# Mutating an antibody Fv against dynein light chain

The target was dynein light chain from Bryopsida: MLDPSPSLLSRRAKLKEPSKAAEEQTLIGETDMPHLMQSHALRVASEALDSHNVTDCKEIACYIKKQFDKTYGAGWQCVTGVGFGSYITHSSGSFIHFCIGRLAVMLFKAAT

The starting Fv, numbered sequentially along its heavy (H:) and light (L:) chains, was: VH: EVQLVQSGAEVKKPGASVKVSCKASGYTTNKEFEHWVRQAPGQGLEWMGRIKLKNPRTNYAQKFQGRVTMTRDTSISTAYMELSRLRSDDTAVYYCARGKPSYWGQGTLVTVSS VL: QSVLTQPPSVSEAPRQRVTISCSGSSSNIFFLTVHWYQQLPGKAPKLLIYYLDRRAAGVSDRFSGSKSGTSASLAISGLQSEDEADYYCAATFLLQKMRVFGGGTKLTVL

Predicted starting complex, target first:
Amino acid sequence: MLDPSPSLLSRRAKLKEPSKAAEEQTLIGETDMPHLMQSHALRVASEALDSHNVTDCKEIACYIKKQFDKTYGAGWQCVTGVGFGSYITHSSGSFIHFCIGRLAVMLFKAAT
Amino acid sequence: EVQLVQSGAEVKKPGASVKVSCKASGYTTNKEFEHWVRQAPGQGLEWMGRIKLKNPRTNYAQKFQGRVTMTRDTSISTAYMELSRLRSDDTAVYYCARGKPSYWGQGTLVTVSS
Amino acid sequence: QSVLTQPPSVSEAPRQRVTISCSGSSSNIFFLTVHWYQQLPGKAPKLLIYYLDRRAAGVSDRFSGSKSGTSASLAISGLQSEDEADYYCAATFLLQKMRVFGGGTKLTVL
């Protein structure tokens, strides 16, 4: 139907907010995860950032770890922050380090 | 099931402020955000901001920074949105919502006219 | 202003399938954070789909979300007259902590 409702037609010209959406970049660093698991990590991190303030690093890490424990079994560890060094040992195929903007996420399953 | 019940419609003059309340019932957690979204007549939805209910921190859309204040009173399960220095183009239905947002109040019409 | 673009209107016959797209620039559509809302006339918005493809509780499986290239899509199958509404996508600019709604799409069932 072509009845133009004033409330629904995208004929309203909204001023574009000068957002930095095009500058939200995800950069995958080191990983030995299968590609589908890498995609899942990015999805879970995006959910964590959507439901928390970006400064809530502990809560973000907790969310990501818990989702991976639920999907792939217990033993996942997650570290988030703006800058950190790390040296860890992990199970094969269970490590990823990536950034969303300036926030770094390291997610891995510890070696038993 | 969460229900969000908002305060009634308001008519204001330019330059005034309005404070809309949003009372939650059937819900006891303060771990999620409460959002405020408005809709001008004949227009789409416009996100104004959110407040984290437990440890209240706010995120406001740039457009409303400096004019909007979001607060809450957990003892009566009520959140508030105050918009100051009203203009005619602030005439809209104002919604509160919680979650993603997932649950929405019924809306509050605020009319700004001289 | 909407960095999320939706068609202003779509229409389709009863019992058919319709899709509604939601796109930004290819680098800034965060389809992983996309939610879809239905707004019936005079009513508050109702959440249909969250985080791209997860259906909200109580929402019919006639509604589904998916990724289409660099865009998100809402699909409605088995169209009914009760589906006539405005449909909005929303996405979050995660690091700016801002949510943005698309301009909305009016669905007409012919």
């Amino acid at each position: 139907m072509l009845d133009p409702s004033p409330s629904l037609l995208s004929r309203r010209a909204k001023l574009k907010e000068p957002s930095k959406a095009a500058e939200e970049q995800t950069l995958i660093g080191e990983t030995d995860m299968p590609h589908l698991m890498q995609s899942h990590a990015l999805r879970v991190a995006s959910e964590a950032l959507d439901s928390h303030n970006v400064t809530d690093c502990k809560e973000i890490a907790c969310y990501i770890k818990k989702q991976f424990d639920k999907t792939y079994g217990a033993g996942w560890q997650c570290v988030t922050g703006v800058g950190f060094g790390s040296y860890i040992t992990h199970s094969s195929g269970s490590f990823i380090h990536f950034c969303i903007g300036r926030l770094a996420v390291m997610l891995f399953k510890a070696a038993t | 099931e969460v229900q969000l019940v908002q305060s009634g419609a308001e008519v204001k003059k330019p330059g005034a402020s309005v404070k809309v309340s949003c009372k939650a019932s059937g819900y006891t957690t303060n771990k999620e955000f409460e959002h405020w979204v408005r809709q001008a007549p004949g227009q789409g939805l416009e996100w104004m901001g959110r407040i984290k209910l437990k440890n209240p921190r706010t995120n406001y859309a740039q457009k409303f920074q400096g004019r909007v204040t979001m607060t809450r009173d957990t003892s009566i399960s009520t959140a508030y949105m105050e918009l100051s220095r009203l203009r005619s183009d602030d005439t809209a239905v104002y919604y509160c919502a919680r979650g993603k947002p997932s649950y929405w109040g019924q809306g509050t019409l605020v009319t700004v006219s001289s | 202003q909407s960095v999320l673009t939706q068609p202003p209107s779509v229409s389709e016959a009863p019992r058919q399938r319709v899709t509604i797209s939601c796109s930004g620039s290819s680098s800034n559509i965060f389809f992983l954070t996309v939610h879809w809302y239905q707004q019936l006339p005079g009513k508050a918005p109702k959440l249909l789909i969250y985080y791209l493809d997860r259906r909200a509780a109580g929402v019919s499986d006639r509604f589904s979300g998916s990724k289409s290239g660099t865009s998100a899509s809402l699909a409605i199958s088995g169209l009914q007259s009760e589906d006539e509404a405005d449909y909005y996508c929303a996405a979050t600019f995660l690091l700016q902590k801002m949510r943005v709604f698309g301009g909305g799409t009016k669905l007409t069932v012919l």

All structures and binding effects described here were inferred by computation, not measured.

1. The first variant combined H:F33S and L:N28S. H:Phe33 had rested against target Ser51 and His52, while L:Asn28 had no steady partner. The pair was predicted to impair binding, so the starting design remained the current lead. No reliable pose emerged, but lost aromatic packing was a plausible cause.

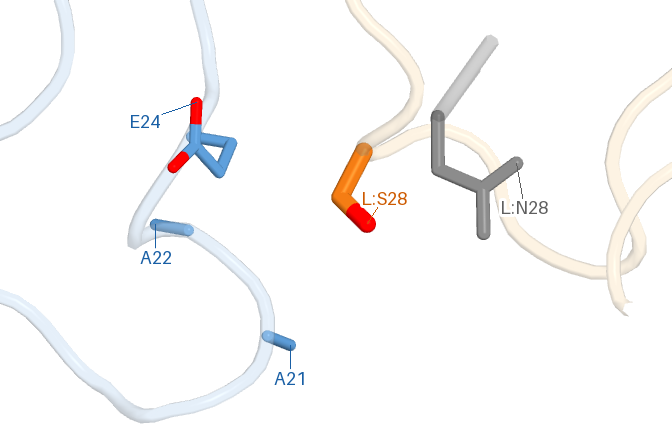
L:N28S near target Ala21, Ala22 and Glu24, with the old side chain gray, the new one orange and target residues blue. These views use one predicted model apiece and draw its polar contacts as dashes; the description keeps to bonds found in a majority of the models.

2. Next came L:R54Y with L:F93E. L:Arg54 had formed a salt bridge with target Glu47 while lying near the like-charged Arg43; L:Phe93 had no consistent contact. The variant was expected to be a much weaker binder and could not be placed with confidence. Losing the bridge may have outweighed any relief from repulsion, though the added glutamate could also have contributed.

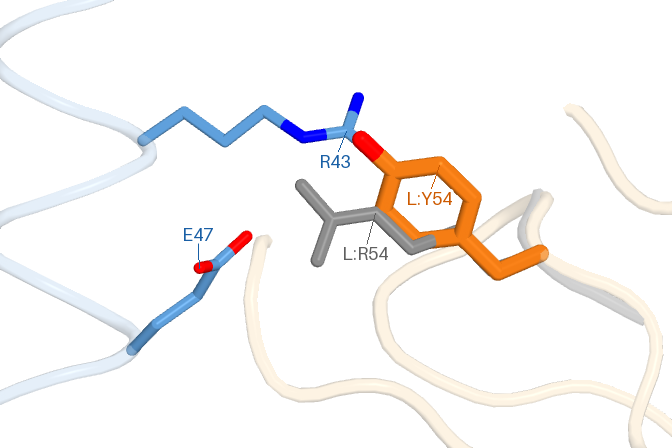
L:R54Y overlaid on the current lead's pose, with target Arg43 and Glu47.

3. L:L94Y and L:L95P changed neighbors in CDR-L3. L:Leu94 had touched target Ser46, Leu49 and Asp50, and L:Leu95 had touched Gly101. Together they were predicted to be severely damaging. The binding geometry was uncertain; proline may have distorted the loop, but its effect was not isolated.

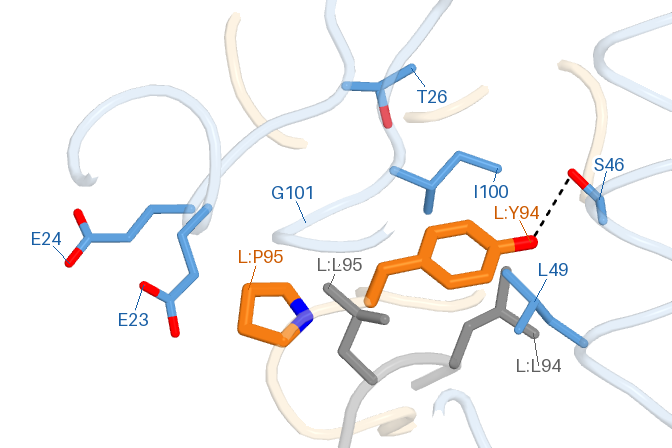
L:L94Y and L:L95P with target residues including Ser46, Leu49, Ile100 and Gly101.

4. H:F33S returned alongside L:Y51K. H:Phe33 had contacted target Ser51 and His52, while L:Tyr51 had lain against Glu47 and Asp50, hydrogen-bonding to the latter. The mutations were expected to reduce affinity sharply. No dependable pose resulted, perhaps because two aromatic packing surfaces disappeared at once.

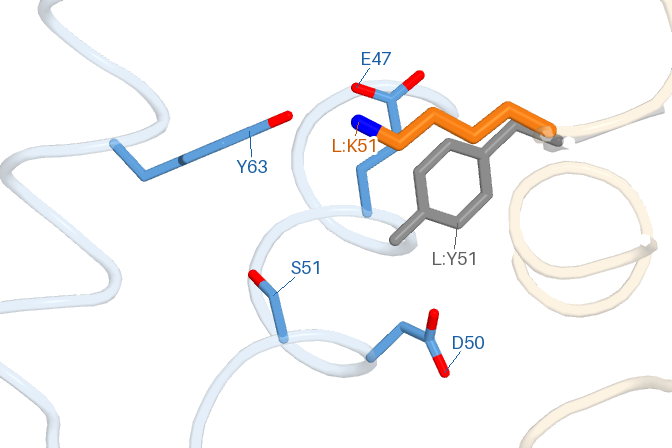
L:Y51K overlaid on the current lead's pose, with target Glu47, Asp50, Ser51 and Tyr63.

5. L:D53W and L:L95K replaced an aspartate paired with target Arg43 and the leucine beside target Gly101. This variant was predicted to be damaging. Its contacts could not be assigned, although tryptophan's inability to form the salt bridge offered one explanation.

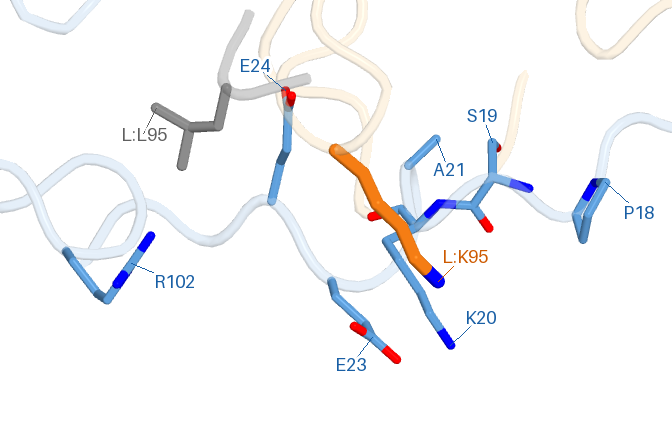
L:L95K overlaid on the current lead's pose, with target residues including Glu23, Glu24 and Arg102.

6. L:L32D was paired with L:F93I. L:Leu32 had nestled against target Leu42, Arg43 and Ser46, whereas L:Phe93 lacked a steady partner. Binding was predicted to be greatly impaired, and the pose was unresolved. Burying a carboxylate where leucine had covered the helix was probably costly, even near an arginine.

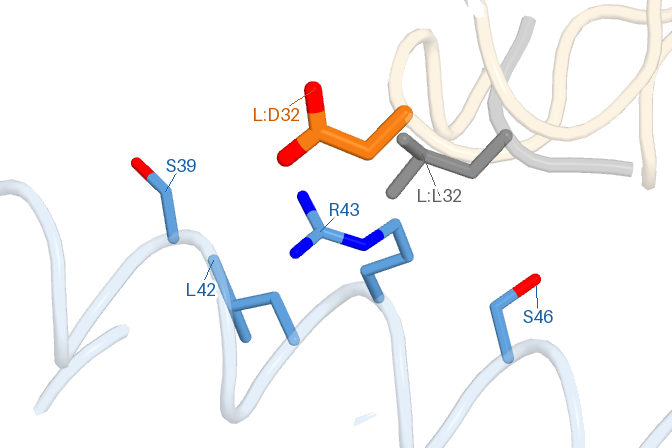
L:L32D with target Ser39, Leu42, Arg43 and Ser46.

7. L:F93Y and L:L95I altered the unengaged phenylalanine and the leucine touching target Gly101. They were predicted to be tolerated, with no clear gain, and were not kept. In a shifted pose, L:Tyr93 grazed target Glu24, while L:Ile95 met Ile100 and Gly101 and hydrogen-bonded through its backbone to Glu24. L:Ser27 and L:Lys97 also gained contacts, showing that additional contacts need not improve a prediction.

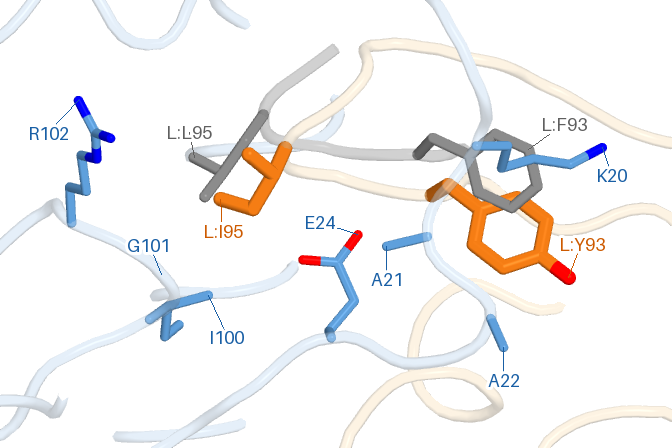
L:L95I and L:F93Y with target residues including Glu24, Ile100 and Gly101.

8. L:H35M accompanied L:R54Y. L:His35 had only brushed target Asp50, and L:Arg54 had paired with Glu47. A weaker binder was expected, and no trustworthy pose was found. Both variants carrying L:R54Y had now fared poorly, suggesting that the salt bridge mattered, though neither tested it alone.

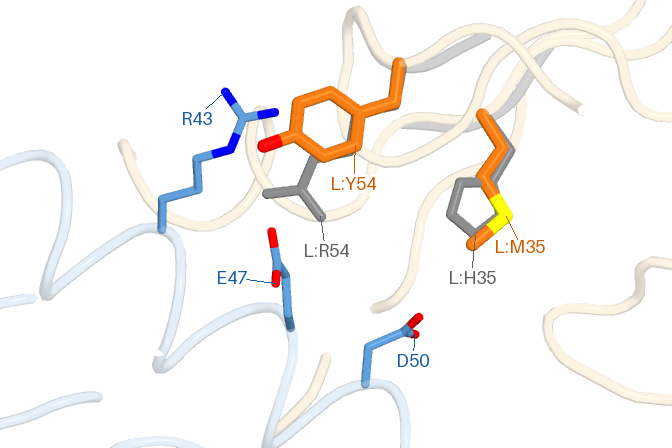
L:R54Y and L:H35M overlaid on the current lead's pose, with target Arg43, Glu47 and Asp50.

9. L:L32Q and L:T92G replaced the leucine covering target Leu42, Arg43 and Ser46 and a threonine that touched and hydrogen-bonded to target Asp50. The combination was expected to reduce affinity. With the pose uncertain, one could only infer that polar glutamine suited the helix less well, or that glycine left a gap.

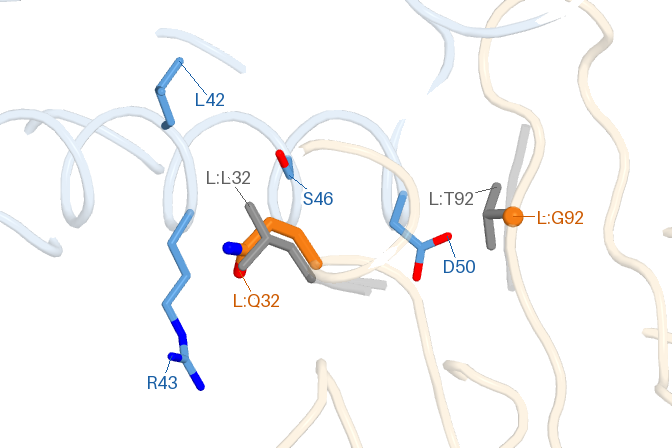
L:L32Q and L:T92G with target Leu42, Arg43, Ser46 and Asp50.

10. H:R57Y was combined with L:L94Y. H:Arg57 had formed a salt bridge with target Asp56, and L:Leu94 had touched Ser46, Leu49 and Asp50. The pair was predicted to be advantageous and became the current lead. The pose shifted: H:Tyr57 lay against target Asn53 and hydrogen-bonded to Asp56, while L:Tyr94 reached Leu49, Val54 and Ile100 and bonded to the Gly101 backbone. H:Arg50 moved its hydrogen bond from the target Asp50 backbone to Asn53, L:Thr33 gained packing, and L:Tyr51 lost its bond to Asp50. Tyrosine's ring and hydroxyl plausibly suited both sites, but neither mutation could take sole credit. The result also cast more suspicion on the proline in variant 3.

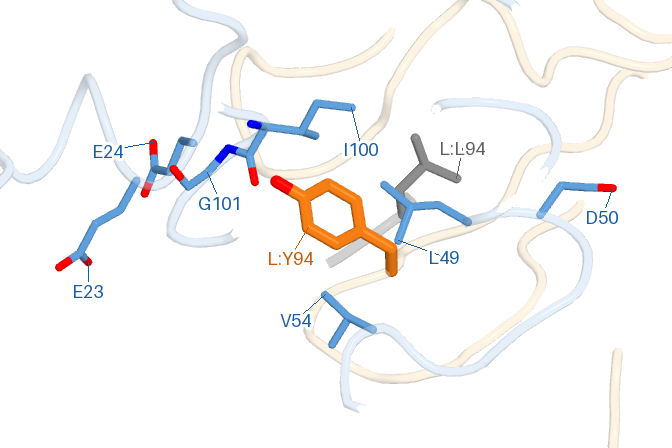
L:L94Y with target residues including Leu49, Val54, Ile100 and Gly101.

11. L:T92K alone replaced the threonine bonded to target Asp50. It was predicted to be highly damaging. The lysine hydrogen-bonded to the target Leu49 backbone instead of pairing with Asp50, while L:Thr33 lost its packing and H:Arg50 its bond to Asn53. Despite gains elsewhere, a long, charged side chain apparently fitted poorly here.

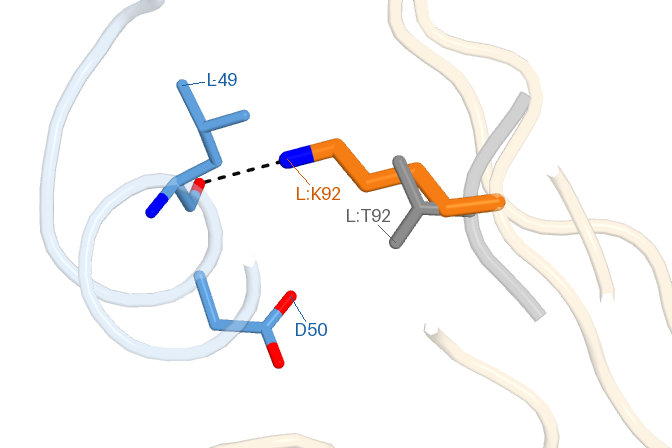
L:T92K with target Leu49 and Asp50, the old binder overlaid on the new pose.

12. L:T33N changed a CDR-L1 residue that had rested on target Ser46 and Asp50. It was expected to enhance affinity and was carried forward. The asparagine only skimmed those same residues, so the contacts did not explain the gain.

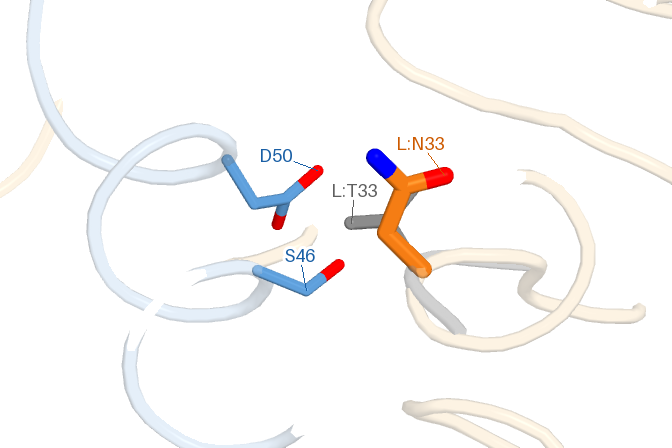
L:T33N with target Ser46 and Asp50, the old binder overlaid on the new pose.

13. L:R99L replaced the CDR-L3 arginine that formed a salt bridge with target Asp50. A far weaker binder was expected. Leucine found no steady partner, the pose moved, and L:Leu32 slipped off target Arg43 and Ser46. The charge pair had probably anchored the surrounding interface.

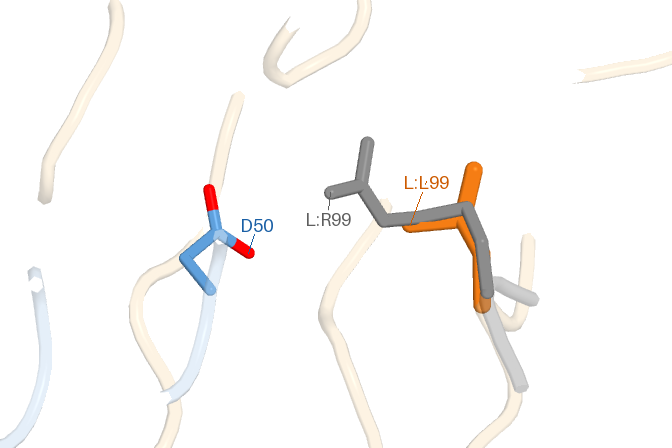
L:R99L with target Asp50.

14. L:T92L and L:L95I came together. L:Thr92 had touched and hydrogen-bonded to target Asp50, and L:Leu95 by now lay against Glu24. The variant was predicted to improve binding and became the current lead. L:Leu92 packed against target Leu49 and Asp50, L:Ile95 stayed on Glu24, and L:Asn33 gained hydrogen bonds to Ser46. H:Arg50 switched back from target Asn53 to the Asp50 backbone, while H:Phe33 left His52 and H:Tyr57 lost its bond to Asp56. Hydrophobic packing by L:Leu92 may have helped, though the two mutations were not separated.

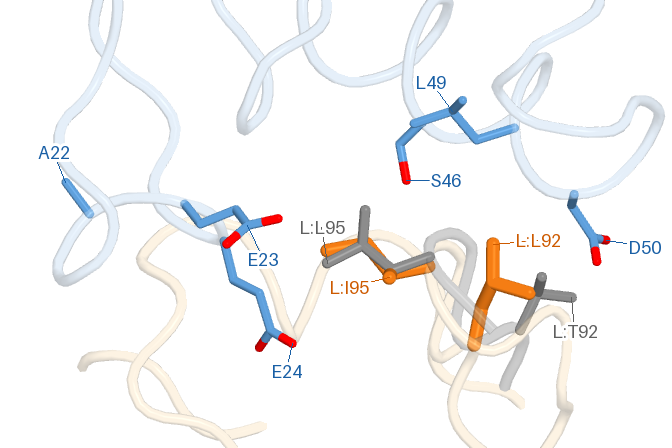
L:T92L and L:L95I with target residues including Glu24, Ser46, Leu49 and Asp50.

15. L:L32M exchanged the leucine on target Leu42, Arg43 and Ser46 for another hydrophobic residue. It was expected to reduce affinity greatly. Methionine held no steady contact, and neighboring CDR-L1 residues lost hydrogen bonds to target Gln25 and Ser46. The site seemed to need leucine's shape as well as its hydrophobicity.

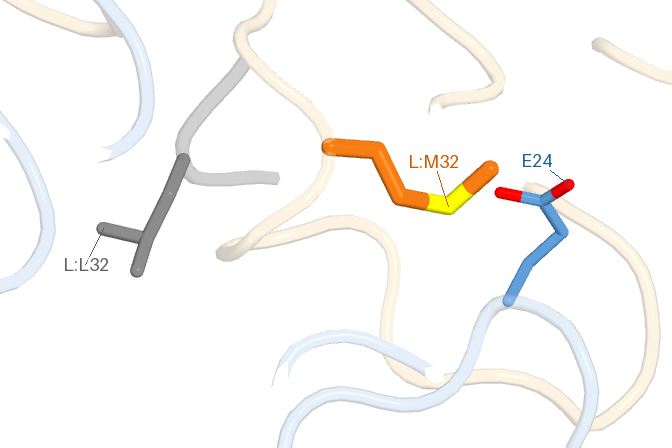
L:L32M with target Glu24, the old binder overlaid on the new pose.

16. H:F33L and L:L32I changed the phenylalanine touching target Ser51 and the leucine spanning target Leu42, Arg43 and Ser46. They were predicted to impair binding severely. In a shifted pose, H:Leu33 met target Asp50, L:Ile32 missed Ser46, and CDR-L1 lost hydrogen bonds to Glu24 and Gln25. Either the missing ring or isoleucine's branching near the backbone could have displaced the Fv.

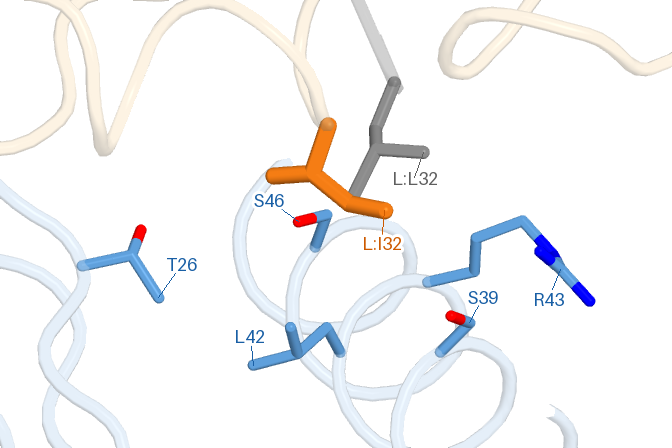
L:L32I with target Thr26, Ser39, Leu42, Arg43 and Ser46.

The best design was variant 14, carrying H:R57Y, L:T33N, L:T92L, L:L94Y and L:L95I. It was expected to be a much stronger binder than the starting Fv, and its sequence was: VH: EVQLVQSGAEVKKPGASVKVSCKASGYTTNKEFEHWVRQAPGQGLEWMGRIKLKNPYTNYAQKFQGRVTMTRDTSISTAYMELSRLRSDDTAVYYCARGKPSYWGQGTLVTVSS VL: QSVLTQPPSVSEAPRQRVTISCSGSSSNIFFLNVHWYQQLPGKAPKLLIYYLDRRAAGVSDRFSGSKSGTSASLAISGLQSEDEADYYCAALFYIQKMRVFGGGTKLTVL

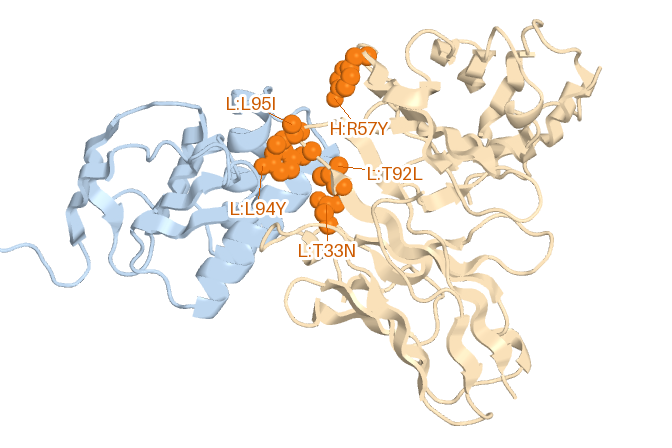
The final complex, with the target pale blue, the binder pale orange and side chains that differ from the start as orange spheres.

The predictions favored a binder that surrounded target Asp50, with salt bridges from L:Arg99 and H:Arg50 and packing and a hydrogen bond from L:Tyr51. Along the same helix, they favored leucine at L:32 and asparagine at L:33, and probably the charge pairs of L:Asp53 with target Arg43 and L:Arg54 with target Glu47.

Paired mutations supported leucine at L:92, tyrosine at L:94 against the target's hydrophobic Leu49, Val54 and Ile100, and aromatic rings at H:33 and H:57. In the best model, CDR-L1 also hydrogen-bonded to target Glu24, Gln25 and Thr26.

The predictions most clearly disfavored losing L:Arg99, placing lysine at L:92, and replacing L:Leu32, even with methionine. Less directly, they argued against proline at L:95 and against giving up the CDR-L2 salt bridges.